# Sequence changes in a nanobody against a Bacillales N-acetyltransferase domain protein

Target, an N-acetyltransferase domain-containing protein from Bacillales: MGRNNLNIVSLERATIPDAEAIFNMQVKAFMPLMEKYKDYDINPANETIDRVVSRITNPQGIFYKILLDTKLVGGIRIFWKEDVHFWISPMFISPTHQGQGIAKKAILLVEESFPQAISWELATILEEERNCHLYEKMGYIQTGEKRRINDNTTLVFYKKSV

Binder, the starting nanobody, numbered sequentially along the chain shown: QVQLVESGGGLVQAGGSLRLSCAASGSTFSDYSIGWYRQAPGKERELVAAINPSGSNTYYADSVKGRFTISRDNAKNTVYLQMNSLKPEDTAVYYCAARDGYEPKYYWGQGTQVTVSS

The predicted pose of the binder on its target:
């Protein structure tokens, strides 16, 4: 009983030694979506570890580890244009920690970290209503752009103007 | 950043074949899913075929299944679209696009015209 679990969500910049853990978690987090939506050609579960490394080392972005207390529970990568127009991609939470509000807290933390931001943008699967509702509750608005991926999957784009 | 150049378009009789190529420069081509899109006059651009970064997974629109085959050669930074049994309805400008997961930005080629005469 003597453990003090505060359930604090925090972000830490990933480095190359983190790539394998991040990659394995990315695959686990996205595999159920790939099975459901059959978006095999673009699903992050089908990326290579080299893609994770390239995102970690890209100077036009930051790949964050999402920590619950001290435990790695997800990832959130951002990148930008002119240091004021930000994109979030990918973002994922370990399957065993989903549904606990961690994604919401991670998004808030990245938004707070860049007070100069004019806009935040992301894409998600339209048919995965949970994710769409999350972003809408956080003040993101559909841009109207949609991209059909296959019979089961449409990407929808969200933007939050600050 | 990746730069794409399509080639292989032209005029062909119905029932004929063409092979389109999409050659990449500038970035690591093998990081991207590649989609072939087409746009006929007055119509929206539509996805025709796609292939994931490793080449292990493909997608085809129903209108081209069994007739078109997408493939990639990552050593040559090139994606191919083999188009067989062409129909006049396949007449369009064909574009390749490099796509990175669910990211909103696609990198587009300039397009190559395919015209199928009856």
């Amino acid at each position: 009983m003597g453990r003090n679990n505060l359930n604090i969500v925090s972000l830490e910049r990933a480095t190359i030694p983190d790539a394998e853990a991040i990659f394995n978690m990315q695959v686990k987090a996205f595999m159920p979506l790939m099975e459901k939506y059959k978006d095999y050609d673009i699903n992050p579960a089908n990326e290579t570890i080299d893609r994770v490394v390239s995102r970690i080392t890209n100077p036009q972005g930051i790949f964050y580890k999402i920590l619950l207390d001290t435990k790695l529970v997800g990832g959130i990568r951002i990148f930008w244009k002119e240091d004021v127009h930000f994109w979030i991609s990918p973002m994922f939470i370990s399957p065993t920690h989903q549904g606990q509000g961690i994604a919401k807290k991670a998004i808030l933390l990245v938004e707070e970290s860049f007070p100069q931001a004019i806009s935040w943008e992301l894409a998600t699967i339209l048919e995965e209503e949970r994710n769409c509702h999350l972003y809408e509750k956080m003040g993101y608005i559909q841009t109207g752009e949609k991209r059909r991926i296959n019979d089961n999957t449409t990407l929808v784009f969200y933007k939050k103007s600050v | 950043q990746v730069q794409l150049v399509e080639s292989g378009g032209g005029l062909v009789q119905a029932g004929g074949s063409l092979r389109l190529s999409c050659a990449a420069s500038g970035s690591t081509f093998s990081d991207y899913s590649i989609g072939w899109y087409r746009q006929a006059p007055g119509k929206e651009r539509e996805l025709v075929a796609a292939i994931n970064p490793s080449g292990s997974n493909t997608y085809y629109a129903d209108s081209v299944k069994g007739r078109f085959t997408i493939s990639r050669d990552n050593a040559k930074n090139t994606v191919y679209l083999q188009m067989n049994s062409l129909k006049p309805e396949d007449t369009a400008v064909y574009y390749c696009a490099a796509r990175d997961g669910y990211e909103p930005k696609y990198y587009w080629g300039q397009g190559t015209q395919v015209t199928v005469s009856s």

The structures and the changes in binding reported here are all computed, from a model's assessment of predicted interfaces, and none has been measured.

## 1. P to L at positions 53 and 104

The first mutant changes P to L at position 53 in CDR2 and P to L at position 104 in CDR3. In the starting design, P53 makes only marginal contact with the target's D41. P104 packs against target W87 and F157, and its backbone hydrogen-bonds to target R147. The binding outcome, with the starting design as the point of comparison, is a predicted loss, and neither change is kept. The modelled pose is too uncertain to give new contacts. Leucine may suit the aromatic site at 104 less well than the compact proline, but the two changes are not separated.

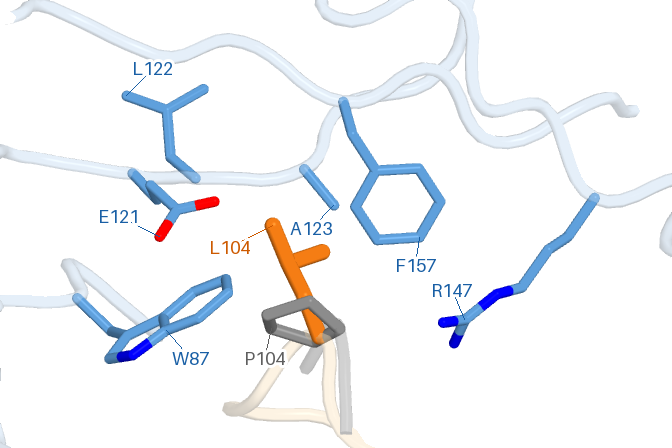
P to L at position 104, with the old side chain in gray, the new one in orange and target residues including W87, R147 and F157 in blue. Throughout, dashed lines are the polar contacts of just the one model drawn; the description keeps to bonds found in a majority of the models.

## 2. D to F at position 31, D to Q at position 100

This mutant changes D to F at position 31 in CDR1 and D to Q at position 100 in CDR3. D31 packs against target R51 and forms a salt bridge with it. D100 forms salt bridges with target R51 and R55 but also lies close to E47, which has the same charge. Binding to the target is what is examined, and the predicted result is a large gain over the starting design. Both changes are carried forward. F31 now packs on target D50, R51 and S54, while Q100 hydrogen-bonds to R51. Nearby, binder E103 adds a salt bridge with R51. Relief of the repulsion between D100 and E47 probably contributes, though F31 may matter as much.

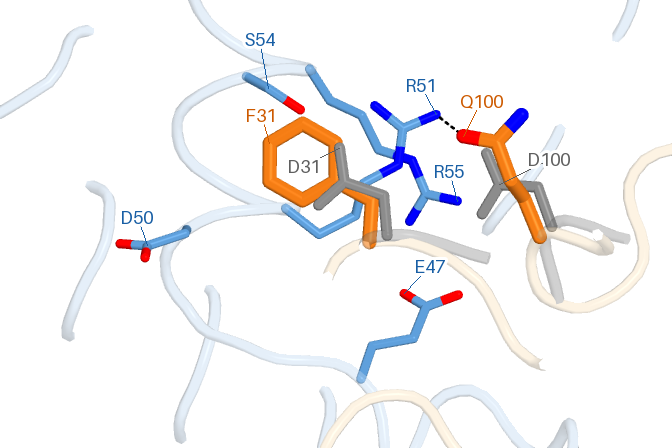
D to F at position 31 and D to Q at position 100, shown with target E47, D50, R51, S54 and R55.

## 3. Q to S at position 100, E to S at position 103

Both changes fall in CDR3. Q100 hydrogen-bonds to target R51. E103 forms salt bridges with target R51, R55 and R77 and packs on F79. The effect of the pair on binding is predicted to be detrimental, so the best design so far stands. S100 keeps the hydrogen bond to R51, but S103 retains none of the old contacts and has only a backbone hydrogen bond to target R147. The likely cost is the loss of a negative charge facing three arginines.

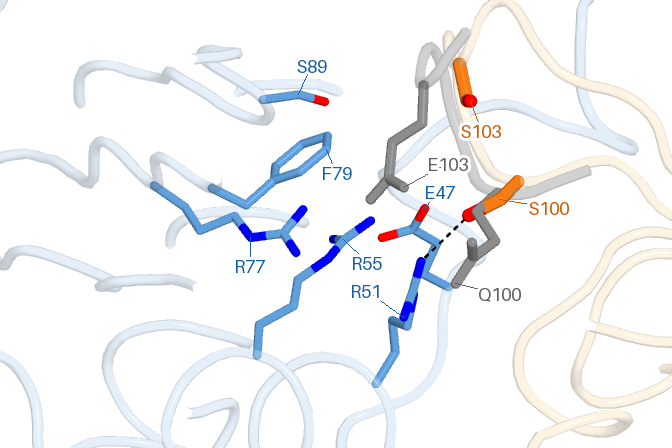
Q to S at position 100 and E to S at position 103, shown with target residues including R51, R55, R77 and F79.

## 4. F to L at position 31, Y to K at position 102

F31 packs on target D50, R51 and S54. Y102, in CDR3, hydrogen-bonds to target D39 and N43 and packs on P44, I125 and L155. Put simply, this pair of changes is predicted to make the binder stick to the target much less tightly, and it is dropped. No reliable contacts can be read from the model. A charged lysine is probably a poor replacement for an aromatic ring beside I125 and L155, although the change at 31 may also contribute.

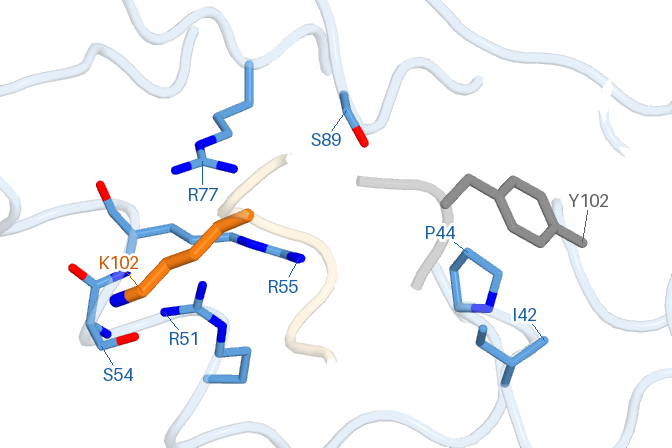
Y to K at position 102, shown with target residues including I42, P44, R51 and R55.

## 5. Y to W at position 102, P to L at position 104, Y to Q at position 106

All three changes are in CDR3. Y102 has the contacts just described, P104 packs on target W87 with a backbone hydrogen bond to R147, and Y106 packs on R147. The binding outcome, with the best design so far as the point of comparison, is a large predicted loss, and nothing is carried forward. The pose is again too uncertain to interpret. Tryptophan is bulkier than tyrosine and may not fit the same space, but any of the three changes could be responsible.

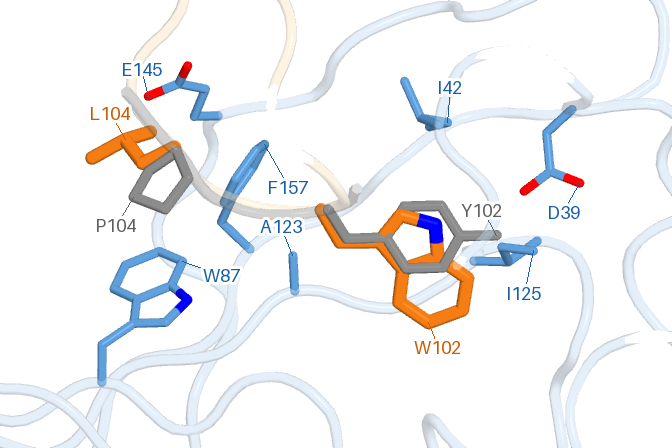
Y to W at position 102 and P to L at position 104, shown with target residues including D39, W87, I125 and F157.

## 6. F to L at position 31, N to G at position 57, Y to E at position 106

F31 packs on target D50, R51 and S54. N57, in CDR2, packs on target Y40 and hydrogen-bonds to N46. Y106 packs on target R147. Binding to the target is what is examined, and the predicted result is a loss relative to the best design so far, which is retained. L31 still packs on D50 and R51, G57 has no lasting contact, and E106 adds a salt bridge with R147. Elsewhere, binder S33 loses its hydrogen bond to the backbone of target D41, and Y59 no longer packs on N150. These side losses may outweigh the new salt bridge, but no single change can be blamed.

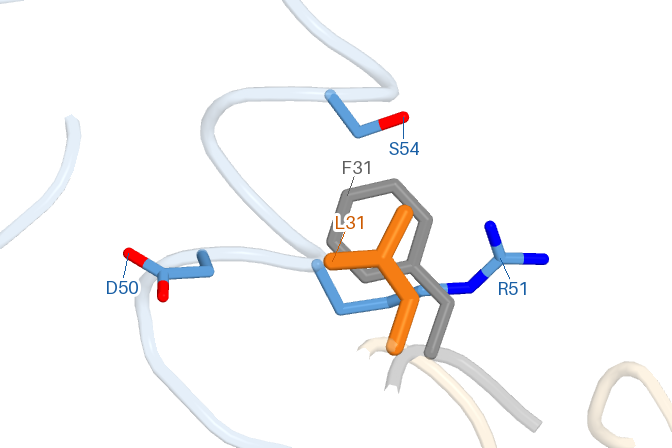
F to L at position 31, shown with target D50, R51 and S54.

## 7. S to I at position 33, Y to R at position 59

S33, in CDR1, hydrogen-bonds through its side chain to the backbone of target D41 and packs on I42. Y59, in CDR2, packs on target D41 and N150. The effect of the two changes on binding is predicted to be strongly detrimental, and neither is kept. The new contacts cannot be read with confidence. Isoleucine's side chain cannot form the hydrogen bond that serine makes, which may explain part of the loss.

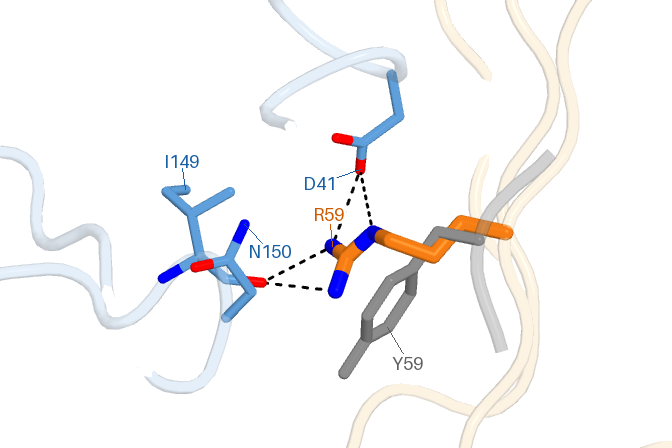
Y to R at position 59, shown with target D41, I149 and N150.

## 8. S to G at position 33, G to H at position 101

S33 has the contacts given above, and G101, in CDR3, makes a backbone hydrogen bond to target E47. Put simply, this mutant is predicted to stick to the target less tightly, and the best design so far is unchanged. G33 only grazes D41. H101 packs on target F30, P44, S89 and P90, yet binder Y102 loses its hydrogen bond to N43. Glycine has no side chain to replace serine's hydrogen bond, and the added histidine contacts apparently do not compensate.

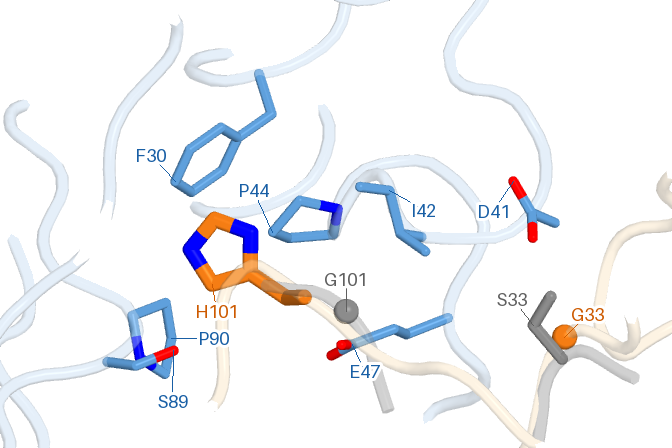
S to G at position 33 and G to H at position 101, shown with target residues including F30, D41, P44 and E47.

## 9. S to P at position 30

S30, in CDR1, has no lasting contact with the target. The binding outcome for this single change, with the best design so far as the point of comparison, is a predicted loss, and S30 stays. P30 makes no lasting contact either, while binder Q100 and P104 each gain some packing. The contacts therefore do not explain the result. Proline's rigidity may disturb the shape of the loop.

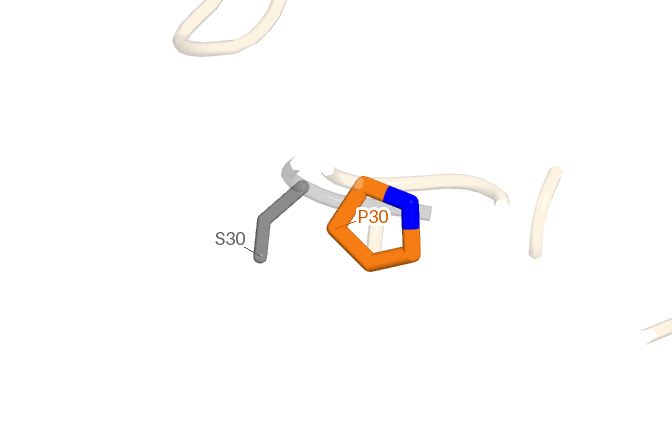
S to P at position 30, with no target residue close enough to be drawn.

## 10. F to N at position 31, R to A at position 99, Y to R at position 106

F31 packs on target D50, R51 and S54. R99, in CDR3, forms a salt bridge with target D41 and packs on I42. Y106 packs on target R147. Binding to the target is what is examined, and the predicted result is a large loss relative to the best design so far, which remains in place. The pose is too uncertain for a contact list. Placing R106 near R147 may bring like charges together, but the three effects cannot be separated.

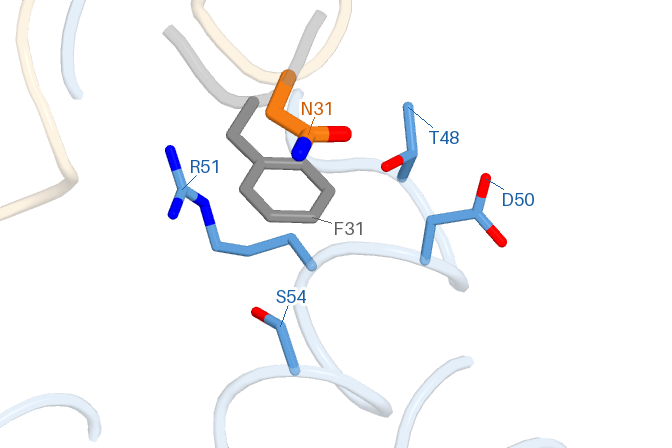
F to N at position 31, shown with target T48, D50, R51 and S54.

## 11. R to A at position 99

Here the change at position 99 is made alone, removing the salt bridge with target D41 and the packing on I42. Its effect on binding is predicted to be strongly detrimental, so R99 is retained. A99 has only slight contact with target R147. Binder N57, Q100 and E103 also lose polar contacts, with N46, R51 and R51 respectively. Alanine carries no charge to pair with D41, which is the likely main cost.

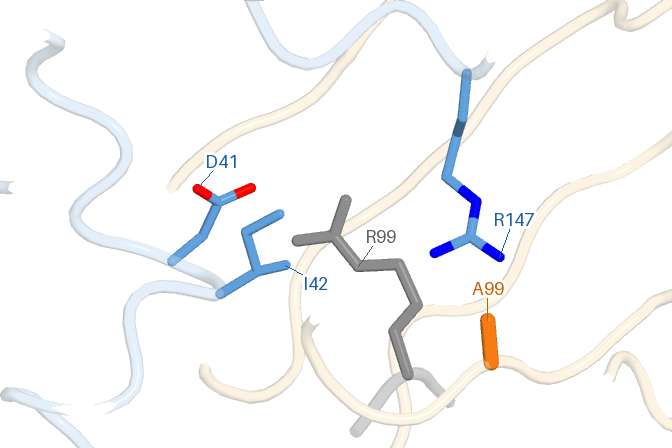
R to A at position 99, shown with target D41, I42 and R147.

## 12. N to T at position 57, G to V at position 101, E to D at position 103

N57 packs on target Y40 and hydrogen-bonds to N46, G101 makes a backbone hydrogen bond to E47, and E103 bridges R51, R55 and R77 while packing on F79. Put simply, the three changes together are predicted to make the binder stick to the target much less tightly, and all are dropped. T57 keeps only the packing on Y40. V101 packs on target I42, P44 and L155. D103 hydrogen-bonds to S89 but loses all three salt bridges. Aspartate is shorter than glutamate and probably falls short of the arginines.

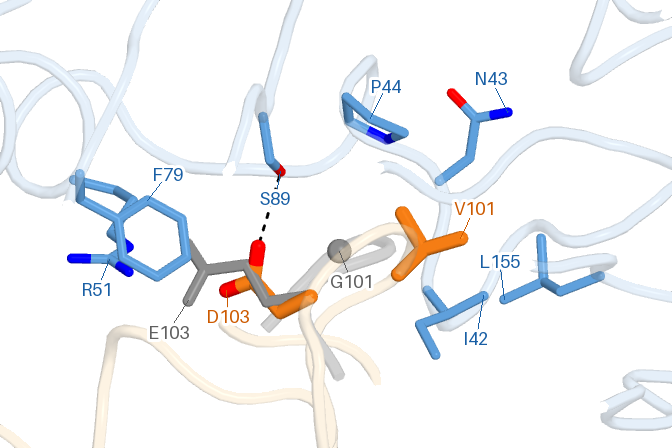
G to V at position 101 and E to D at position 103, shown with target residues including I42, P44, R51 and S89.

## 13. P to T at position 53, N to H at position 57, R to K at position 99

P53 lies at the edge of the interface near target D41, N46 and T48. N57 contacts Y40 and N46, and R99 contacts D41 and I42. The binding outcome, with the best design so far as the point of comparison, is a large predicted loss, and none of the changes is kept. T53 remains peripheral, H57 loses the hydrogen bond to N46, and K99 keeps both the salt bridge and the packing. These contacts do not account for so large a loss.

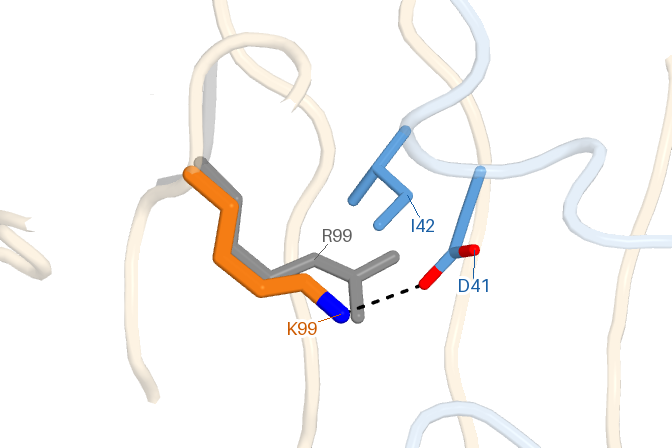
R to K at position 99, shown with target D41 and I42.

## 14. S to G at position 54, S to T at position 56, K to T at position 105

S54 and S56, in CDR2, and K105, in CDR3, have no lasting contact with the target. Binding to the target is what is examined, and the predicted result is a gain over the best design so far. All three changes are carried forward. The new residues make no lasting contacts either, so the interface offers no explanation, and the gain cannot be assigned to any one of them.

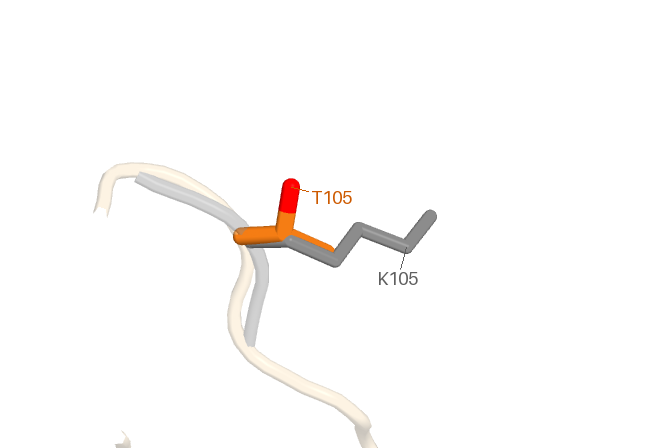
K to T at position 105, with no target residue close enough to be drawn.

## 15. N to G at position 57

N57 packs on target Y40 and hydrogen-bonds to N46. The effect of this single change on binding is predicted to be favorable, and G57 is carried forward. G57 has only slight contact with Y40 and D41, while binder N52 now packs on N46. The small glycine may allow the loop to settle differently, making the lost hydrogen bond affordable.

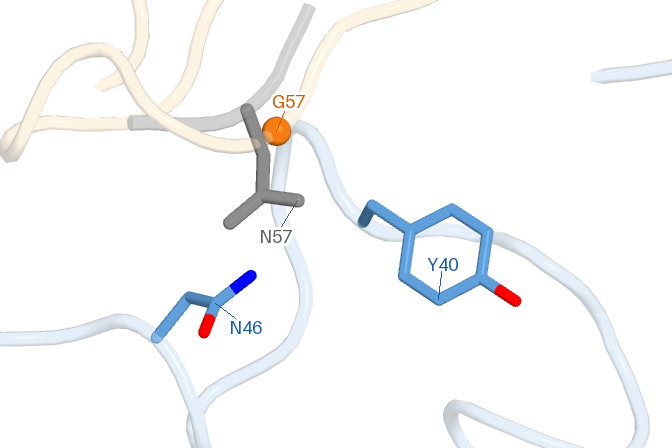
N to G at position 57, shown with target Y40 and N46.

## The best design overall

The last mutant is the best overall, with a large predicted gain over the start. It combines F31, G54, T56, G57, Q100 and T105.

Final binder: QVQLVESGGGLVQAGGSLRLSCAASGSTFSFYSIGWYRQAPGKERELVAAINPGGTGTYYADSVKGRFTISRDNAKNTVYLQMNSLKPEDTAVYYCAARQGYEPTYYWGQGTQVTVSS

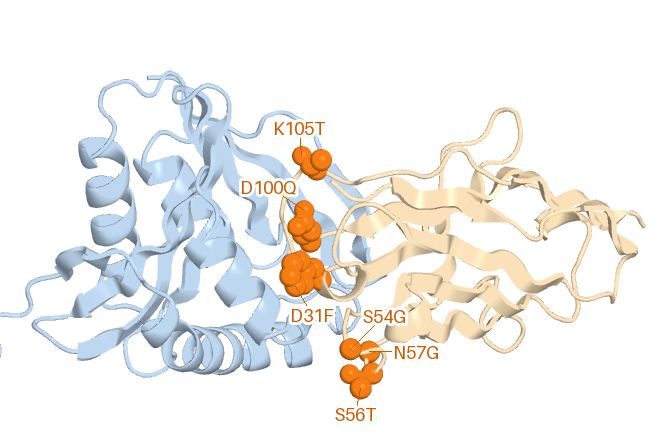
The whole final complex, with the target in pale blue, the binder in pale orange and the side chains that differ from the start as orange spheres.

## What this target wants from a binder

The predictions favor a CDR3 that matches the target's charges. The clearest case is position 99, where arginine faces D41 and alanine alone brings a large predicted loss. Lysine keeps the contacts but appears only in a losing combination, so it is not a proven substitute. Position 103 favors glutamate, long enough to reach R51, R55 and R77. Serine and aspartate both lose those salt bridges, though always alongside other changes.

Position 102 favors tyrosine, which combines an aromatic ring with hydrogen bonds to D39 and N43. Proline at 104, glycine at 101 and serine at 33 also look worth keeping, but their replacements were tested only in combinations. At 31 and 100, phenylalanine and an uncharged polar glutamine together improve on two aspartates, with the share of each unknown.

Position 57 favors glycine over asparagine in the final setting, so a visible hydrogen bond is not always worth preserving. Things to avoid are loss of charge at 99, proline at 30 and, more tentatively, acidic residues near E47. Residues outside the contact area deserve attention too, since changes there move the predictions both ways.